# Substitutions in a minibinder against ribosomal protein bL17m

The target is large ribosomal subunit protein bL17m from saccharomyceta.

Target sequence: MAGGAMKYRHLGRKSSHRQALLRNLVTSLFTHESITTTWPKAKEAQRLAEKLITLGKKNTEASKKRALSIFYTPHALLPKLFGTLRERYLTRPGGYTRVLRVEPRKPDQAPSAILELVDGPRDMRFAMTAKALARRRTEGKEVNEITARNVKKVTRFRKDGVEALEEEVKRAEADLLKRGV

Starting binder sequence: DDEELMEEFFILYFEILDEVDEHGSLTVKEFKKKFKKSFKGKPNIKELMHKFIAFLIEFMGPERVKEILKKN

Computed backbone of the complex, before any changes:
Amino acid sequence: MAGGAMKYRHLGRKSSHRQALLRNLVTSLFTHESITTTWPKAKEAQRLAEKLITLGKKNTEASKKRALSIFYTPHALLPKLFGTLRERYLTRPGGYTRVLRVEPRKPDQAPSAILELVDGPRDMRFAMTAKALARRRTEGKEVNEITARNVKKVTRFRKDGVEALEEEVKRAEADLLKRGV
Amino acid sequence: DDEELMEEFFILYFEILDEVDEHGSLTVKEFKKKFKKSFKGKPNIKELMHKFIAFLIEFMGPERVKEILKKN
């Protein structure tokens, strides 16, 4: 029995490469507000992104040091994390991101996912709610119960949510009129 | 009306995600009830429901749809 052949502790090596990948994904998410990647990567990036947003909401010297230890570069994102993103999510108890799974076009490909920041400029729920509401108004139809609940959900925690939705609805209405609808 | 249909499909999809997040699953009866509320008065409700299930499979995969839509 050859009990002397011990494996090196390789957890740090794999963790280092995985952390670099996850940091790049979260950097892209915070920069672009929505990214597409594989399902497993999106779920891992989501956990890290929400952890960082929680640190940004705390806004203490300890939380800043912790964020730097996780996300040591680039420094350009710390102002957004502790500024814009903190303000966006200060009143929201959780659920700062959304992962939308997309089945691959070919059976042998890994599932894809859209990872987006909730209440941001690329929030798909907000956009679709505005489009549905705009179309119903243009066509003179009543707003159904499901659309009304979505209106409530997308305006509840968003700063000036009702005004923001109305602005987006007006843009969607203008787009419909431009296309002759 | 594909664009309008997709808009309404996404709106209902987000409501289903909320329900699954809160309760873990949705019975087939509850799913049909939510679907019929969304598309009340539309012709071809059965065809639309099949299209919506295909939409869900595209975004969640067939195994995930089975997990969240439990028979009772």

All structures and binding outcomes here are computed, not measured.

## Round 1: E7V

What does valine do at position 7 of the binder's first helix?

Result: E7V scores far below the starting sequence. E7 lies against target K131 and forms a salt bridge with R135, which valine cannot do. That may explain the loss, but the variant has no reliably modelled placement.

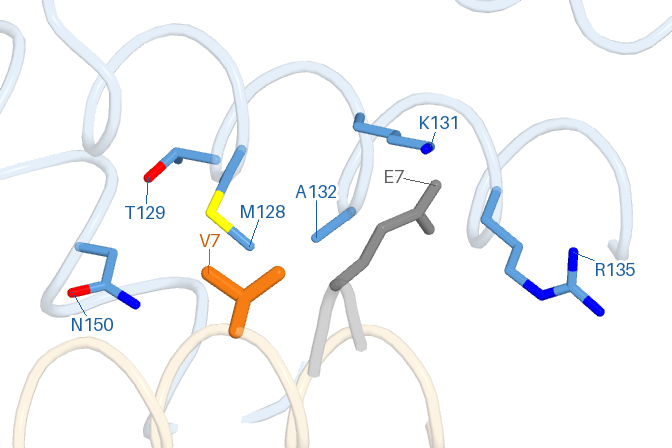
E7V, with the old side chain gray, the new one orange and target residues, including K131 and R135, blue. Only one of the repeated predictions is pictured each time, with dashes for its possible hydrogen bonds; some don't hold up in repeat predictions, and the text doesn't count them.

## Round 2: F10M

Can flexible methionine replace a first-helix aromatic ring?

Result: F10M is a poorer predicted binder. F10 rests on target M124 and M128, methionines that may prefer a broad ring. The new contacts are too uncertain to read.

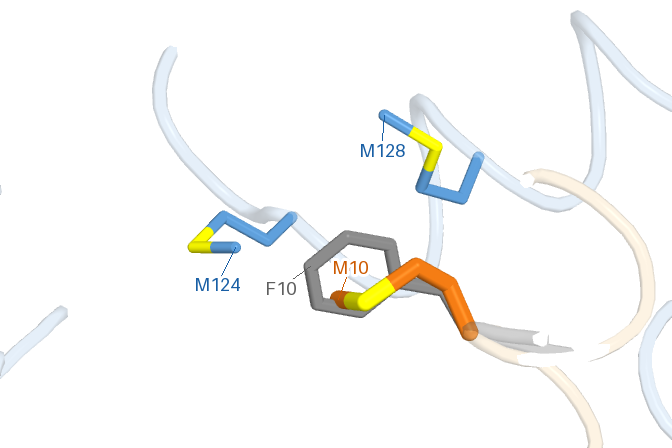
F10M beside target M124 and M128.

## Round 3: E7D + F14W

How do a shorter acid and a larger ring fare together?

Result: E7D + F14W is strongly disfavored by the calculation. Binder E7 pairs with target R135, while F14 touches target R98, M124 and R125. With no dependable placement, neither substitution can be singled out.

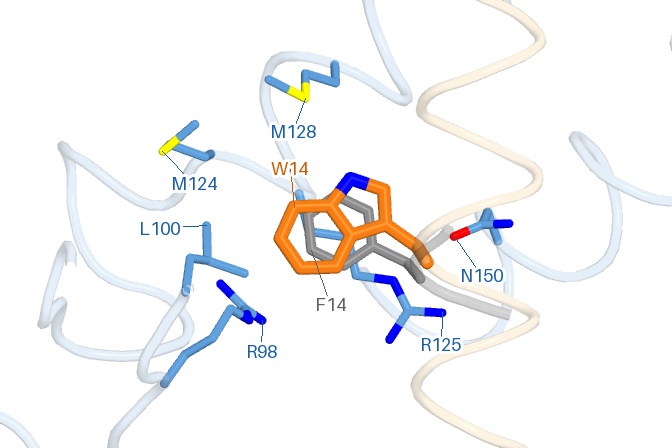
F14W near target R98, M124 and R125.

## Round 4: E15M

What if a first-helix acid becomes hydrophobic?

Result: E15M gives a predicted gain and becomes the parent sequence. E15 forms salt bridges with target R125 and R149 and a hydrogen bond with N150. Methionine instead lies against R149, N150 and K153, while binder E7 gains packing and I11 loses some. The new packing may outweigh the lost charge pairs.

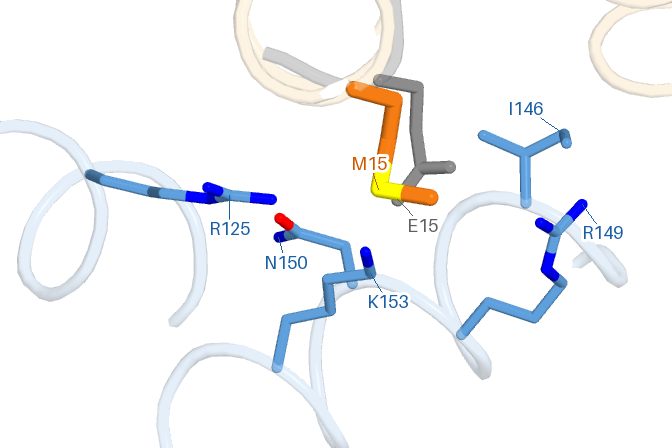
E15M among target R125, R149, N150 and K153.

## Round 5: F10I + R64L

Do branched hydrophobic residues suit helices 1 and 4?

Result: Predicted binding is much weaker with F10I + R64L. Isoleucine still touches target M128. Leucine keeps binder R64's contact with target W39 but loses R101. Either substitution could be responsible.

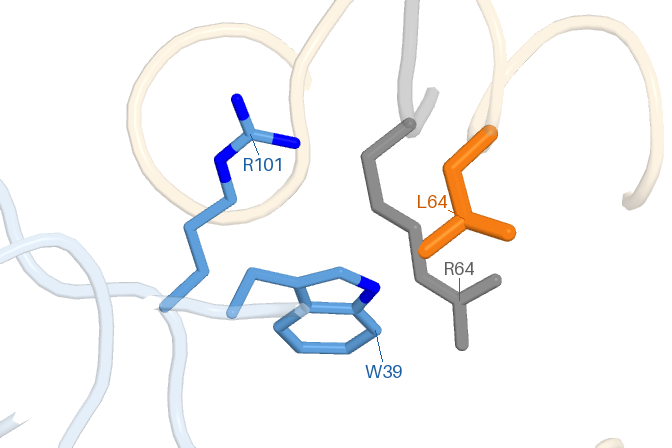
R64L beside target W39 and R101.

## Round 6: E4Y + E7M

What happens when two acids near the binder's N-terminus become neutral?

Result: E4Y + E7M brings a large predicted loss. Position 4 gives up salt bridges to target R136 and K141, and position 7 its bridge to R135. Both retain some packing, suggesting that this basic patch also needs negative charge.

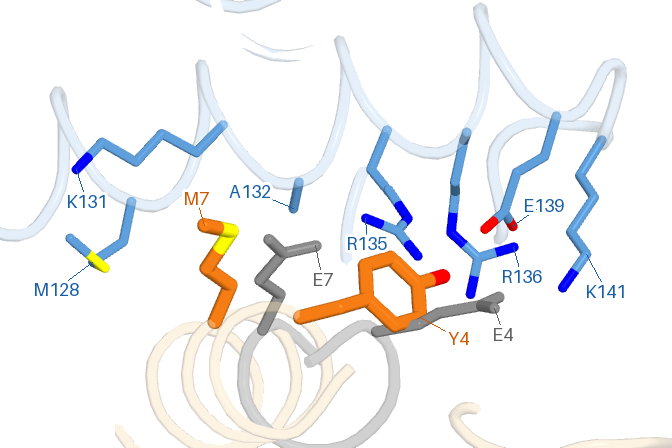
E4Y + E7M near target K131, R135, R136 and K141.

## Round 7: E8T

Can threonine stand in for the neighboring glutamate?

Result: E8T scores far below the parent sequence. E8 forms a salt bridge with target R136 and a hydrogen bond with N144. Threonine holds neither, probably because it is short and uncharged.

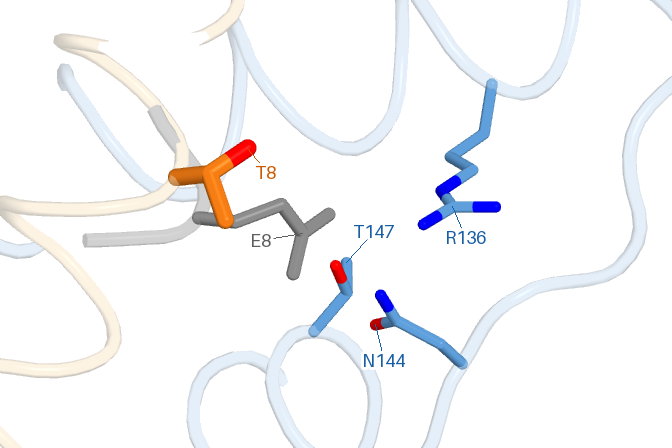
E8T near target R136 and N144.

## Round 8: I11L + F55W

What follows from shifting a branch in helix 1 and enlarging a ring in helix 3?

Result: I11L + F55W is a better predicted binder, and both substitutions are carried forward. I11 touches target T147 and N150. Leucine adds M128, T129, I146 and a backbone hydrogen bond to N150. Position 55 has no stable target contact before or after, so leucine's fit is a plausible explanation, though it is not tested alone.

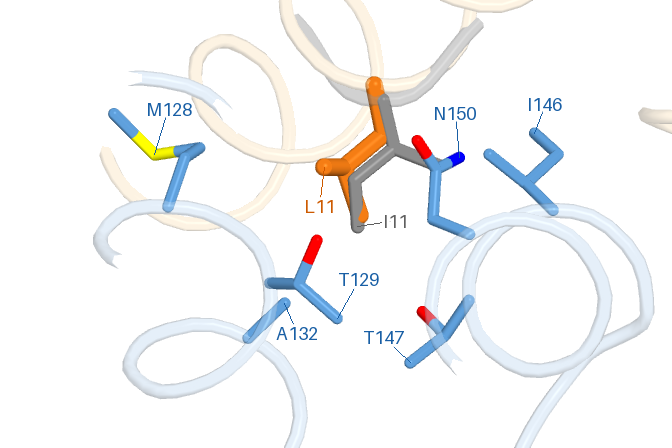
I11L among target M128, T129, I146 and N150.

## Round 9: F10L + M15F

What if the binder loses a ring at position 10 and gains one at 15?

Result: F10L + M15F weakens predicted binding. Position 10 still meets target M128, and position 15 still meets I146 and R149. Elsewhere, salt bridges form to target R149 and K153 while one to R136 disappears, leaving no clear cause.

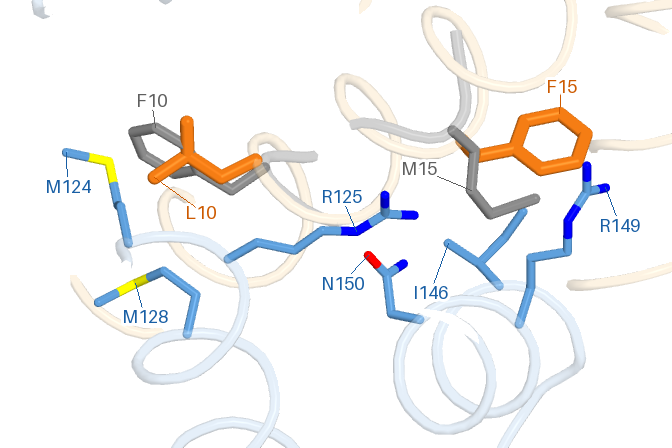
F10L + M15F near target M128, I146 and R149.

## Round 10: V28D

Does an added charge in helix 2 matter?

Result: V28D scores about level with the parent sequence and is not kept. Neither side chain steadily touches the target, which may explain the tolerance.

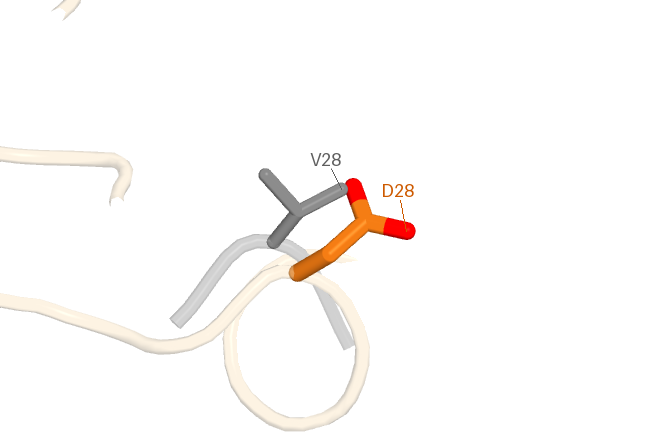
V28D, with no target residue close enough to draw.

## Round 11: F59L + M60Y

Can the aromatic ring move one position along helix 3?

Result: The calculation disfavors F59L + M60Y. F59 shares a backbone hydrogen bond with target E103, whereas leucine only grazes that region. Tyrosine keeps M60's packing against target R101 but loses its backbone hydrogen bond. Binder R64 also loses packing, suggesting a looser local fit.

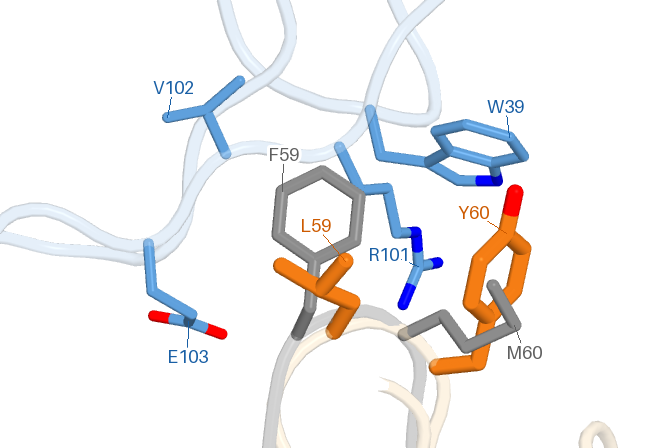
F59L + M60Y near target R101, V102 and E103, with the old binder overlaid on the new pose.

## Round 12: F10W

How does a larger ring fare at binder position 10?

Result: F10W leaves predicted binding essentially unchanged, and F10 stays. Tryptophan retains target M128 and adds M124, so an extra contact need not bring a gain.

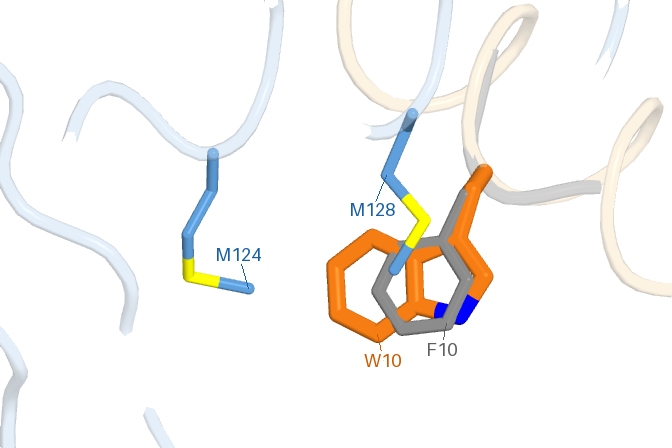
F10W beside target M124 and M128.

## Round 13: M15D + R64Q

What do a short acid in helix 1 and a neutral amide in helix 4 offer?

Result: M15D + R64Q scores above the parent sequence and replaces it. Aspartate trades methionine's contact with target I146 for salt bridges to R125 and R149 and a hydrogen bond to N150. Glutamine leaves target W39, touches P111 and hydrogen-bonds to R101 and the backbones of V102 and S112. It also removes a positive charge beside R101. Either substitution, or both, may contribute.

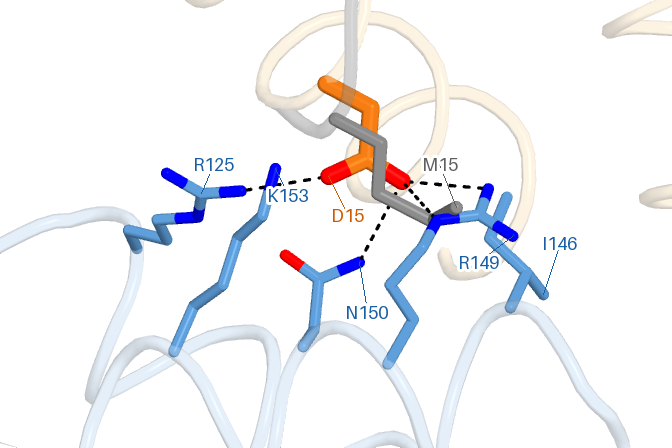
M15D among target R125, R149 and N150.

## Round 14: D2E + M60L

How do conservative substitutions in helices 1 and 3 fare?

Result: D2E + M60L gives a predicted loss. Neither acid at position 2 steadily contacts the target. M60 touches target R101 and V102, but leucine keeps only R101, and binder Q64 loses its bond to target S112. Methionine's reach may matter.

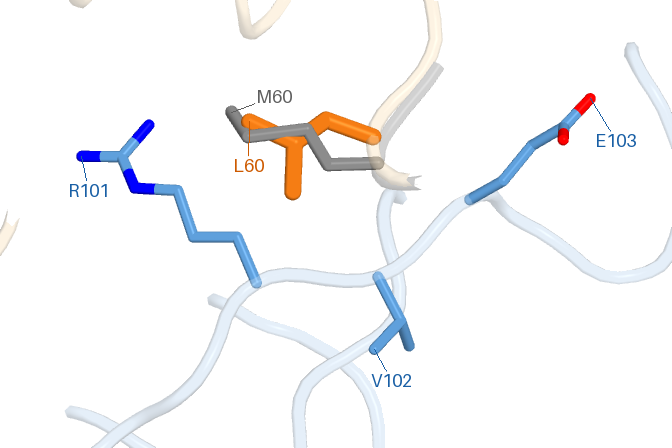
M60L beside target R101 and V102.

## Round 15: F31Y + E58K

What comes of a hydroxyl in helix 2 and a charge reversal in helix 3?

Result: F31Y + E58K is a much poorer predicted binder. Of the old residues, only E58 brushes the target, at E103, and neither new one makes a lasting contact. The binder shifts, and F10, L11 and F14 each lose packing. Local contacts do not explain why.

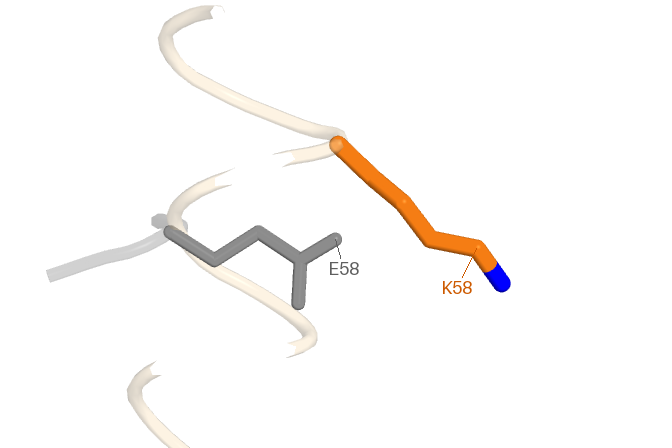
E58K, with the old binder overlaid on the new pose and no target residue near enough to draw.

## Round 16: F10A

Is a methyl group enough at binder position 10?

Result: F10A scores below the parent sequence. Alanine still touches target M128, but the binder moves, separating L11 from target I146 and F14 from M128. The ring may help seat the helix.

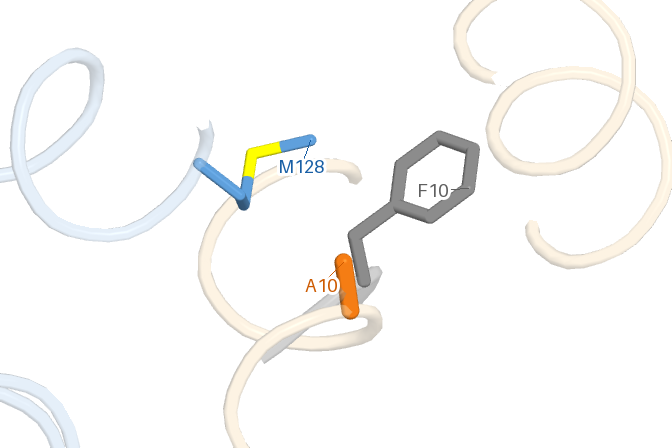
F10A beside target M128.

## Round 17: E8D + V28D

What does aspartate do at binder positions 8 and 28?

Result: Predicted binding is far weaker with E8D + V28D. D8 keeps the hydrogen bond to target N144 but loses the R136 salt bridge, and the binder shifts. Position 28 still lacks stable contacts. Since V28D alone is neutral in an earlier parent sequence, the shorter reach at position 8 is the likelier cause.

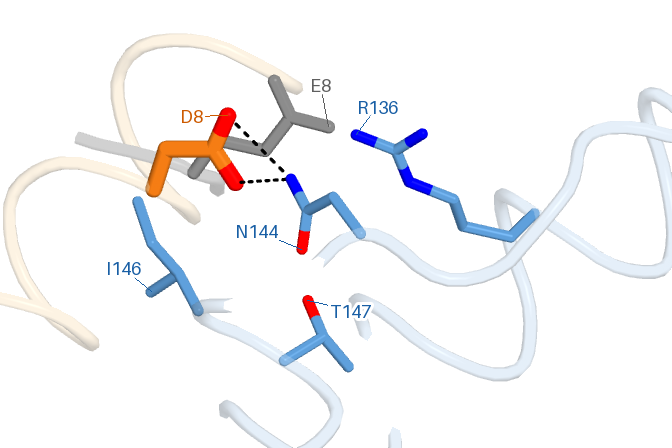
E8D near target R136 and N144.

## Round 18: F10A + F31Y

Does tyrosine in helix 2 alter the response to alanine at position 10?

Result: F10A + F31Y is disfavored by the calculation, as F10A is alone. Alanine keeps target M128, but the binder again shifts and F14 loses M128. Position 31 has no steady target contact either way and offers no evident rescue.

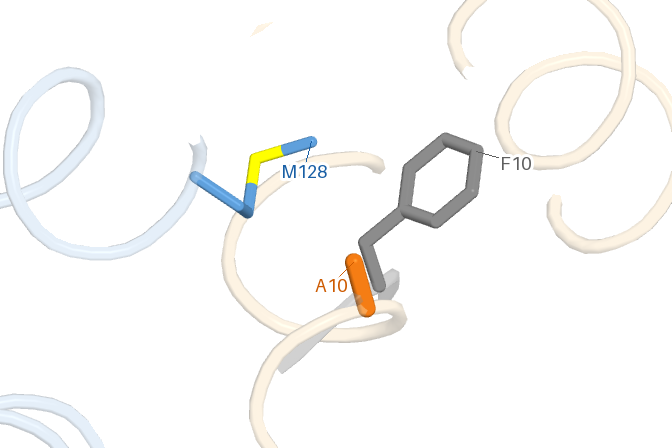
F10A next to target M128.

## The final design: I11L + E15D + F55W + R64Q

The best design comes from round 13. It scores far above the starting sequence, and its interface is predicted with confidence.

Final sequence: DDEELMEEFFLLYFDILDEVDEHGSLTVKEFKKKFKKSFKGKPNIKELMHKFIAWLIEFMGPEQVKEILKKN

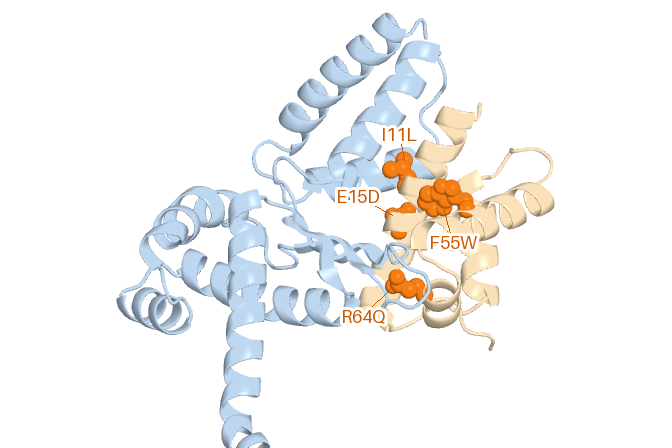
The final complex, with the target pale blue, the binder pale orange and side chains that differ from the start as orange spheres.

## What this target wants from a binder

The predictions favor a first helix that combines acids with hydrophobic packing. Binder glutamates 4, 7 and 8 pair with the target's R135, R136 and K141 patch, where both charge and reach appear important. Binder D15 and D18 meet target R125, R149 and K153, although methionine at 15 scores above glutamate, so charge is not essential there.

Between these acids, the calculation favors an aromatic ring at position 10 against target M128. In the best design, L11 packs between target M128, I146 and N150, and F14 against M124 and R125.

Around target R101 to E103, the favored binder keeps F59 and M60 and places a hydrogen-bonding glutamine at 64, though these positions change only in paired substitutions.

The predictions argue against neutralizing or shortening the N-terminal interface glutamates, removing the ring at position 10, or assuming that residues with little target contact can always be changed freely.